Scientist: The target is a PPC domain-containing protein from an unclassified Bacteriovorax, possibly just one domain: MEVKQLTESQFFIRLDRGEKVNETLKKYCIDNDIKCARIHGLGALENVELGYYDYHKDIYSSRLFEKEFELLSMEGNISMMEGEPFVHLHVSLSDEEYRAFGGHMFDGEVAVTVECWIEVFDHTFIRHKGDKDKFRPISFK

The starting design is a 74-residue minibinder: MTAEERFEKLAKEAKELIEAIAEGEDDYKKAARILKELREVSDEFRKAKDRKNFEKAWELINEFMNATIQYQGV

Folding the sequences together gives this model.
């Protein structure tokens, strides 16, 4: 991973082949005390784990997609959950037939490169355990 | 330990935590560790081309994620 600081709060990150996106970004956030950020990027991924929640059946599923894909968009944020950074990313991917698909990304391996922007805020967003929520949305409390 | 032996220990630990969560326990850190290790051992099965154990690992990952849905992103 290589990082270039562009402003006090804006950084350009290049992730290199073989690195895991979420794991690498989480470590970067820990090492740099990043508690609130916006992330977006593009590149190429392989071995991507995507998740889907069927709200009507109350079933959560994930799948590992073992192929190489174009990363058309990666969009997300950094917040805090259980005292550590939570890397929340959604992706759009395309295959060799140029068909697009995507979802919530748990992780993916960089196939060629991933190039992304991170905007860091001097703030802390926290995801709390909710009594009624099955998921932990960002709290403004 | 072999990848298969680690998977068997993880499977037991995962099933025990599923039962504990159903009884009202809440242990995010343990759930996160088990998922991370299950994904790691699944990668070892994938790289070794052990398709049988890879499939078993992903069946357990999905079962465990459903039981720990309160820790999943949207």
């Amino acid at each position: 991973m290589e990082v270039k600081q562009l402003t006090e709060s804006q950084f350009f990150i290049r992730l290199d082949r073989g690195e895991k996106v979420n794991e690498t970004l989480k470590k970067y956030c820990i090492d740099n005390d990043i508690k609130c950020a916006r992330i977006h990027g593009l590149g190429a991924l392989e071995n991507v784990e995507l998740g889907y929640y069927d709200y009507h059946k109350d079933i959560y599923s994930s799948r590992l997609f073992e192929k190489e894909f174009e990363l058309l968009s990666m969009e997300g944020n950094i917040s805090m959950m259980e005292g550590e950074p939570f890397v929340h990313l959604h992706v759009s991917l395309s295959d060799e037939e140029y068909r697009a698909f995507g979802g919530h990304m748990f992780d993916g391996e960089v196939a060629v490169t991933v190039e992304c922007w991170i905007e860091v805020f001097d703030h802390t967003f926290i995801r709390h355990k909710g009594d009624k929520d099955k998921f932990r949305p960002i709290s403004f409390k | 330990m072999t990848a298969e032996e680690r998977f068997e220990k993880l499977a037991k630990e995962a099933k025990e935590l599923i039962e504990a969560i159903a009884e009202g326990e809440d242990d995010y850190k343990k759930a996160a560790r088990i998922l991370k290790e299950l994904r790691e051992v699944s990668d070892e099965f994938r790289k070794a081309k052990d398709r049988k154990n890879f499939e078993k690992a992903w069946e357990l990952i999905n079962e465990f994620m459903n039981a720990t849905i309160q820790y999943q992103g949207v």

How does it sit?

Colleague: Its second and third helices lie against the target's strands, and its tail reaches target H88 and F135. Binder W58, M65 and I69 cover a stretch including target L64, Y60 and F135, while binder R39, D43 and R51 form salt bridges with target E49, K20 and E66. All structures and outcomes here are model predictions, and experiments might disagree.

Scientist: Is F54Y with V74I bad news for binding?

Colleague: No, the prediction is neutral, so the baseline stays. In helix 3, Y54 keeps target L64 but loses E66. At the tail's tip, I74 trades a backbone hydrogen bond to target H88 for contact with Y60 and F106.

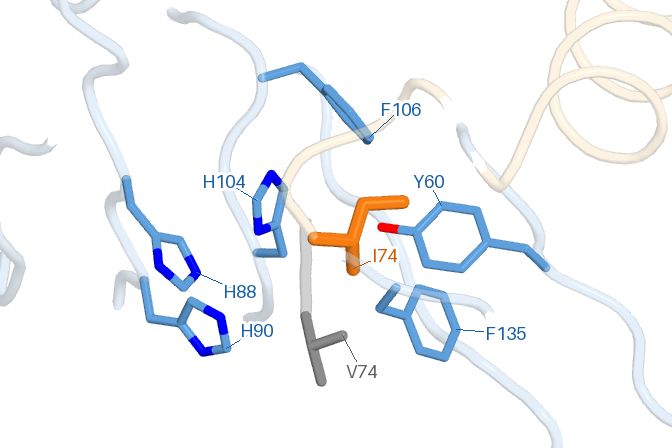
V74I near target Y60, H88, F106 and F135, with the old side chain gray, the new orange and target residues blue. Each close-up shows one of several predicted models, with close polar atoms joined by dashes; some don't hold up in repeat predictions, and the text doesn't count them.

Scientist: Describe how the I69L variant binds compared with the baseline.

Colleague: It is predicted to bind more tightly and becomes the baseline. This helix 3 residue keeps target Y60 and F135 and exchanges Y53 for K134, while binder Q72 gains a backbone hydrogen bond with target R136. Leucine branches farther from the backbone, which may fit better here.

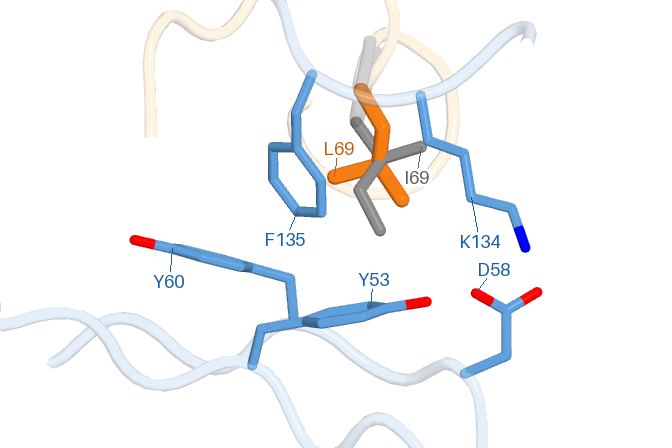
I69L with target Y53, Y60, K134 and F135.

Scientist: Does W58N with V74Y bind more tightly than that?

Colleague: No, far less tightly in the model. In helix 3, W58 lies against target E49, S62 and L64, whereas the small, polar asparagine makes no lasting contact. Y74 keeps target F135 but leaves H104. Losing the broad ring probably hurts, though both mutations could contribute.

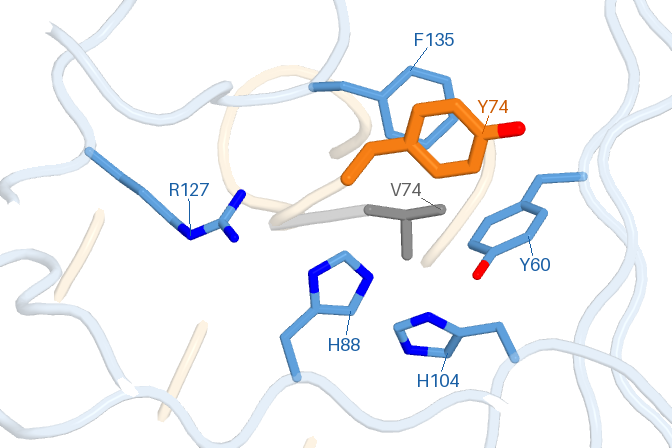
V74Y with target H104, R127 and F135.

Scientist: Is L17F with L69I predicted to strengthen or weaken binding?

Colleague: To weaken it. Residue 17, in helix 1, stays off the target either way. I69 regains target Y53 and loses K134, undoing the earlier favorable mutation, which is the likely cause.

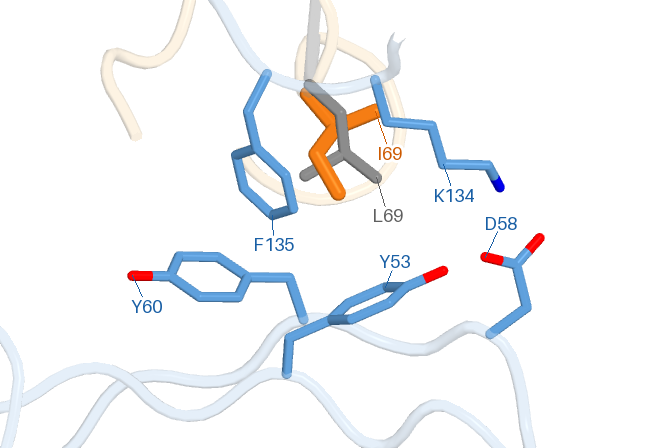
L69I with target Y53, Y60, K134 and F135.

Scientist: Does W58Y alone spell trouble?

Colleague: Yes, predicted binding suffers badly. Tyrosine keeps tryptophan's partners, adds target R63 and hydrogen-bonds to target E49, but binder M65 loses target Y60. The contacts don't fully explain the drop; perhaps the larger ring seats the helix better.

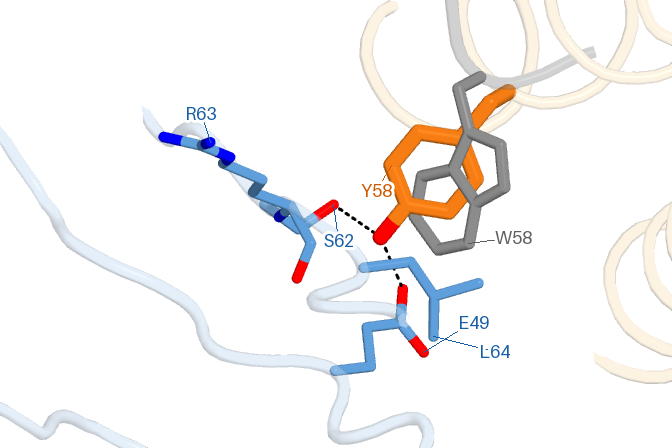
W58Y with target E49, S62, R63 and L64.

Scientist: How does G73T with V74A compare?

Colleague: It is expected to bind about the same, so it isn't kept. In the tail, residue 73 switches its backbone hydrogen bond from target R127 to Y60 and touches F86. A74 loses target H104, but its backbone bonds to H88 and H90, possibly compensating.

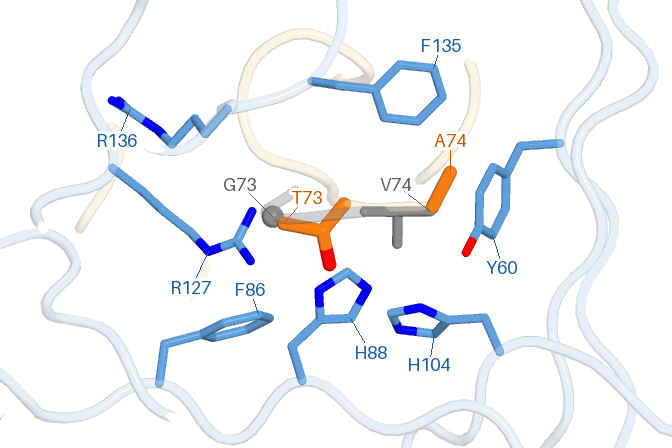
G73T and V74A with target Y60, F86, H88, H104 and R127.

Scientist: Does R46Y with L69K bind more tightly?

Colleague: No, the model has it binding much less tightly. In helix 2, Y46 keeps target E66 but loses N47. K69 forms a salt bridge with target D58 while giving up K134 and F135. A charge may be a poor substitute for leucine beside those aromatic rings, though R46Y could share the blame.

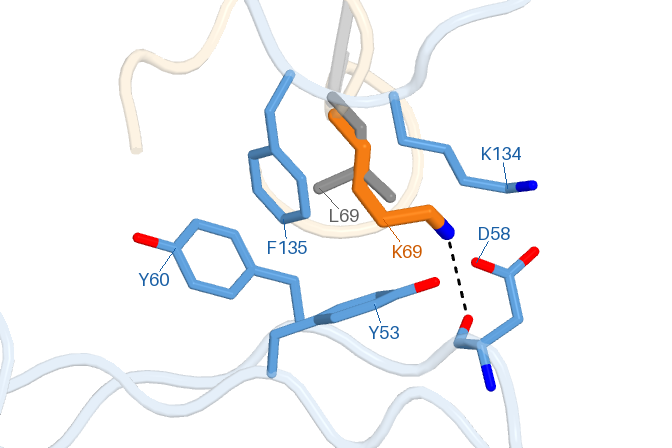
L69K with target D58, Y60, K134 and F135.

Scientist: Would K29F with M65I strengthen or weaken binding?

Colleague: The pair is predicted to strengthen it, and both join the baseline. In helix 2, K29 has no steady partner, but F29 rests against target E82 and E84, and binder Y28 gains a hydrogen bond to E84. In helix 3, residue 65 keeps target Y60 and sheds S62 and F106. The new ring may extend the interface, but neither mutation is tested alone.

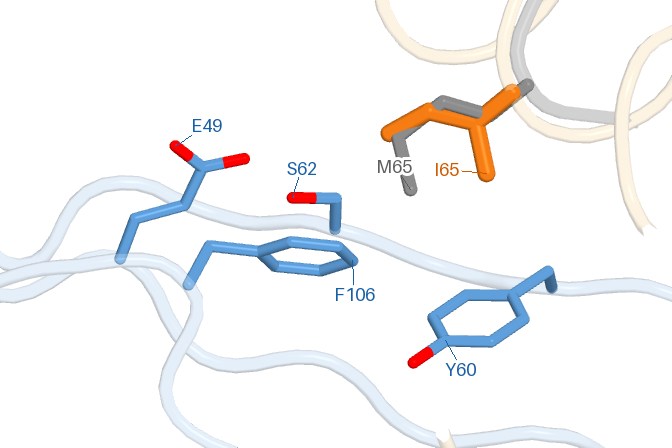
M65I with target E49, Y60, S62 and F106.

Scientist: Is Y71M with V74T bad news?

Colleague: Yes, predicted binding falls sharply, and the binder shifts position. Y71, late in helix 3, loses target R136 on becoming methionine. V74 touches target Y53 and F135 and bonds through its backbone to H88 and H90; the more polar threonine keeps none of this. This end seems to lose its anchoring.

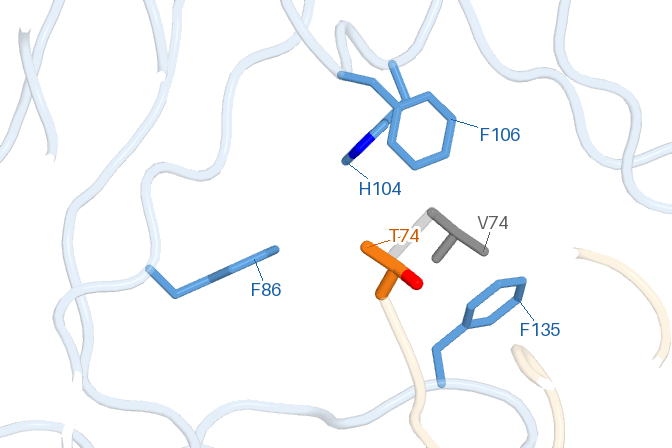
V74T with target F86, H104, F106 and F135, the old binder overlaid on the new pose.

Scientist: Describe Q70N against the baseline.

Colleague: Computed binding is about equal, so Q70 stays. Near the end of helix 3, the shorter amide still engages target D133 and R136 and adds a backbone hydrogen bond with K134. Binder Y28 and L69 lose hydrogen bonds, perhaps offsetting that.

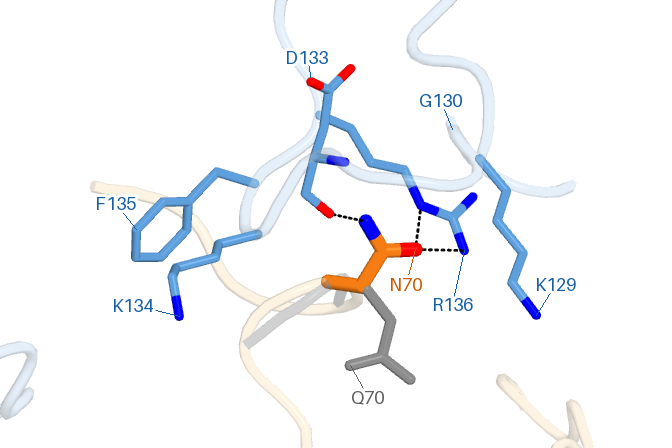
Q70N with target D133, K134 and R136.

Scientist: Does F29L with R51L bind more tightly?

Colleague: No, far less tightly, by the prediction. L29 keeps target E84 but loses E82. In helix 3, uncharged L51 cannot keep the salt bridge to target E66, although binder R46 picks one up. Either the ring or the charge could be what matters.

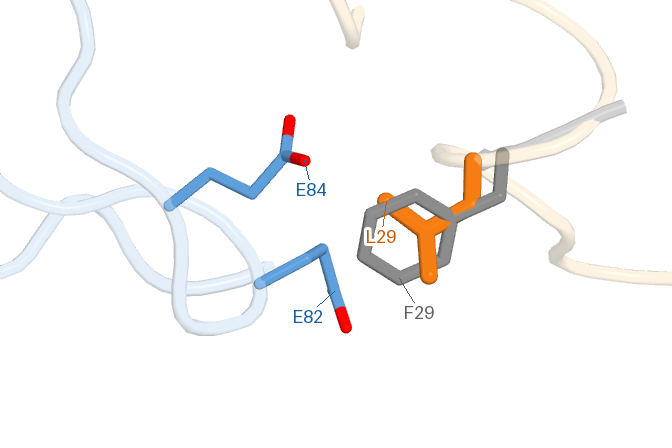
F29L with target E82 and E84.

Scientist: Which way does A32M with G73Q move binding?

Colleague: It is predicted to strengthen it, making this the baseline. Residue 32, in helix 2, has no steady target contact before or after. G73 offers only a backbone hydrogen bond to target Y60; glutamine keeps that, reaches F86, H88, R127 and F135, and hydrogen-bonds to the R136 backbone. Filling that space plausibly helps, though M32 may act indirectly.

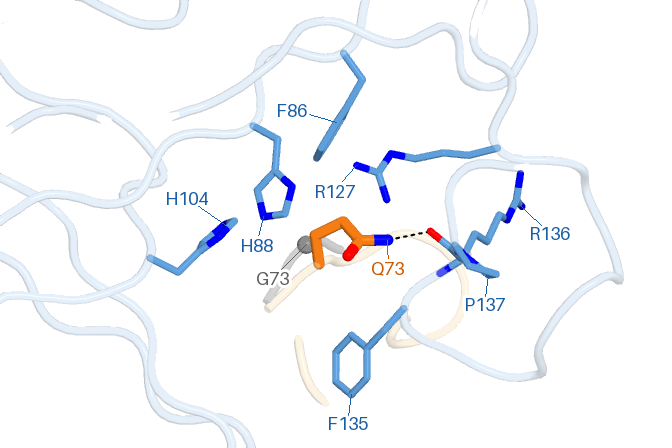
G73Q with target F86, H88, R127, F135 and R136.

Scientist: Is I65H with V74A bad for binding?

Colleague: Yes, very bad in the model. H65 keeps target Y60, adds F106 and hydrogen-bonds to E49 and S62, while A74 loses target Y53. V74A is tolerated alongside G73T, so I suspect the histidine, whose bonds may not repay burying a polar ring.

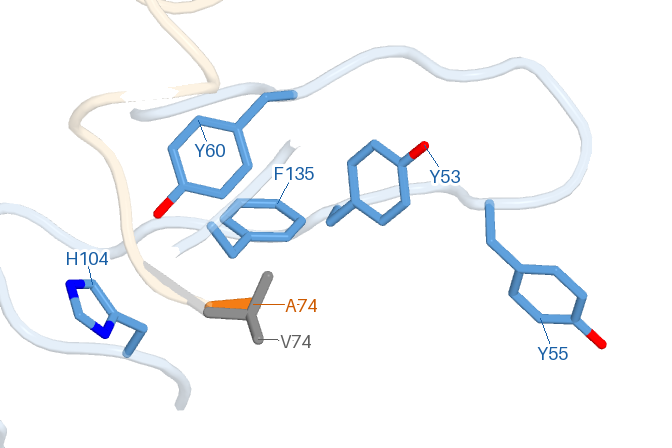
V74A with target Y53, Y60 and F135.

Scientist: How does R46K with F54L compare?

Colleague: It is expected to bind more weakly. K46 stays by target E66 and adds a hydrogen bond to N47, but L54 loses target L64 and only grazes E66. Binder D43 also loses its salt bridge to target K20. The two mutations' effects can't be separated.

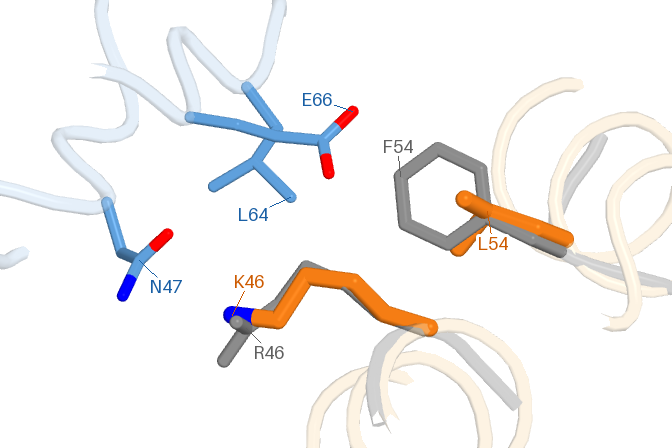
R46K and F54L with target N47, L64 and E66.

Scientist: Does Q72A bind more tightly?

Colleague: No, less tightly, as modelled. In the tail, a backbone hydrogen bond with target F135 gives way to simple contact, and binder Q73 loses its touch on F135. Alanine has the same backbone groups, so the tail probably settles differently.

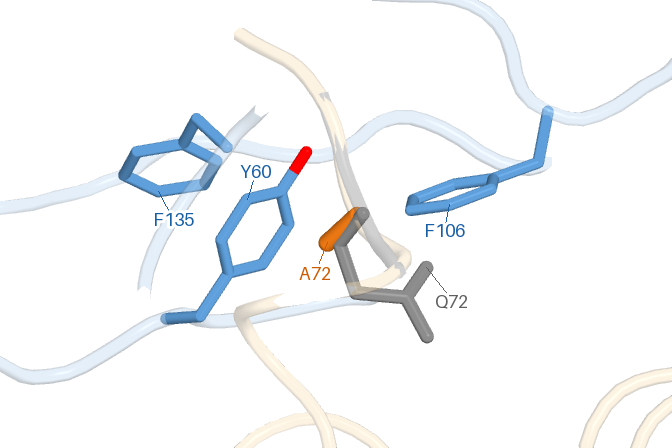
Q72A with target Y60, F106 and F135.

Scientist: Is N66Y predicted to strengthen or weaken binding?

Colleague: To weaken it greatly. In helix 3, N66 nestles against target Y60 and hydrogen-bonds to its backbone. Tyrosine bonds to target D58 instead and leaves Y60. A compact amide seems better suited to that strand.

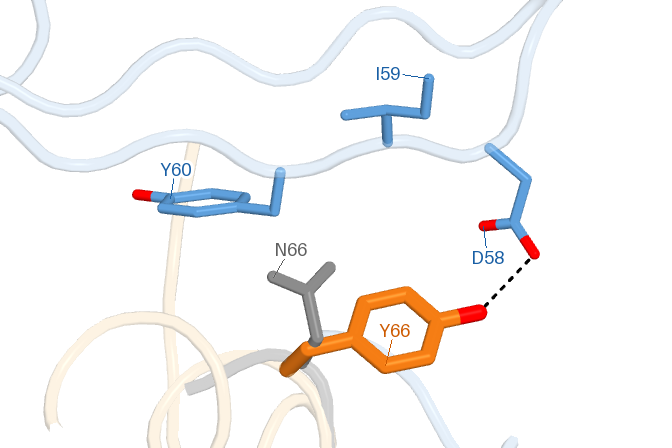
N66Y with target D58, I59 and Y60.

Scientist: Does Y28D with Q73Y do harm?

Colleague: Yes, predicted binding drops steeply. In helix 2, Y28 leans on target M81 and E82; aspartate gives that up and puts a negative charge near E82, despite bridging to target R136. Y73 gains target M81 and H104 but loses H88, R127, F135 and the hydrogen bond to R136. Both may cost something.

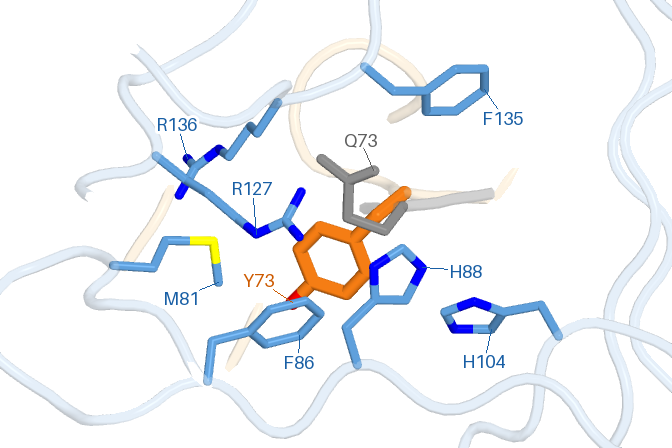
Q73Y with target M81, F86, H88, H104, R127, F135 and R136.

Scientist: Describe Y28H on its own.

Colleague: It is predicted to bind far more weakly. Histidine keeps target E82 but loses M81, and binder F29 loses target E84. Even without a negative charge, a smaller, more polar residue seems unable to replace tyrosine.

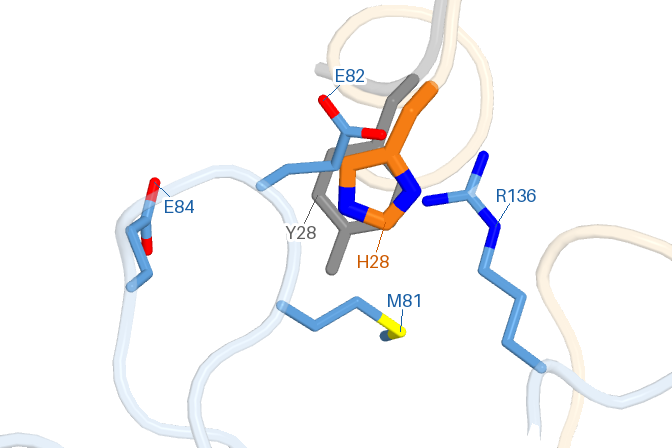
Y28H with target M81, E82 and E84.

Scientist: Does F54M bind more tightly?

Colleague: No, about as tightly in the model, so F54 stays. Methionine only brushes target L64 and E66, where phenylalanine sits snugly. Close contact here seems dispensable, so lost packing alone may not explain the R46K and F54L result.

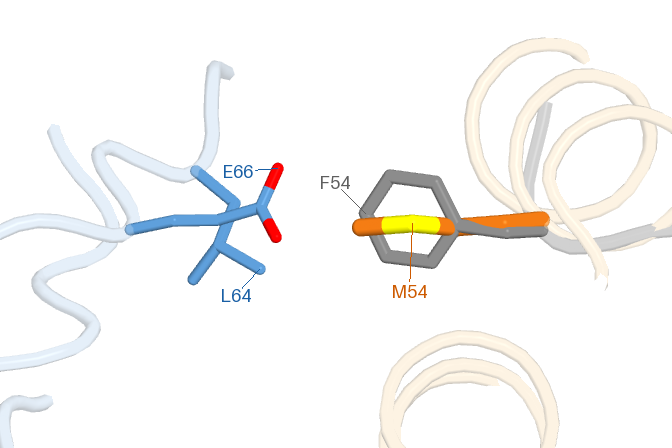
F54M with target L64 and E66.

Scientist: Which design comes out best overall?

Colleague: The one carrying K29F, A32M, M65I, I69L and G73Q, predicted to bind far better than the start, with a confidently modelled interface: MTAEERFEKLAKEAKELIEAIAEGEDDYFKAMRILKELREVSDEFRKAKDRKNFEKAWELINEFINATLQYQQV

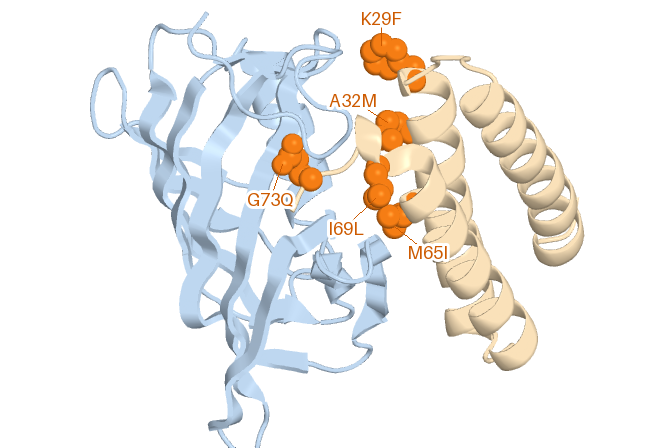
The final complex, with the target pale blue, the binder pale orange and side chains that differ from the start as orange spheres.

Scientist: So what does this target want from a binder?

Colleague: The predictions favor tryptophan at binder position 58 over target E49, S62 and L64, asparagine at 66 against the Y60 backbone, leucine at 69 beside Y60 and F135, and tyrosine at 28 against M81 and E82. From paired mutations, they less certainly favor phenylalanine at 29, a hydrophobic residue at 65, and glutamine at 73 reaching target F86 and H88. Q72 is worth keeping, and the salt bridges to target K20, E49 and E66 persist. Binder positions 54 and 70 allow some latitude.

They disfavor shrinking the rings at 28 and 58, adding bulk at 66, and probably polar or charged residues at 65 and 69. Here, a new hydrogen bond or salt bridge seldom makes up for displacing a well-fitted side chain.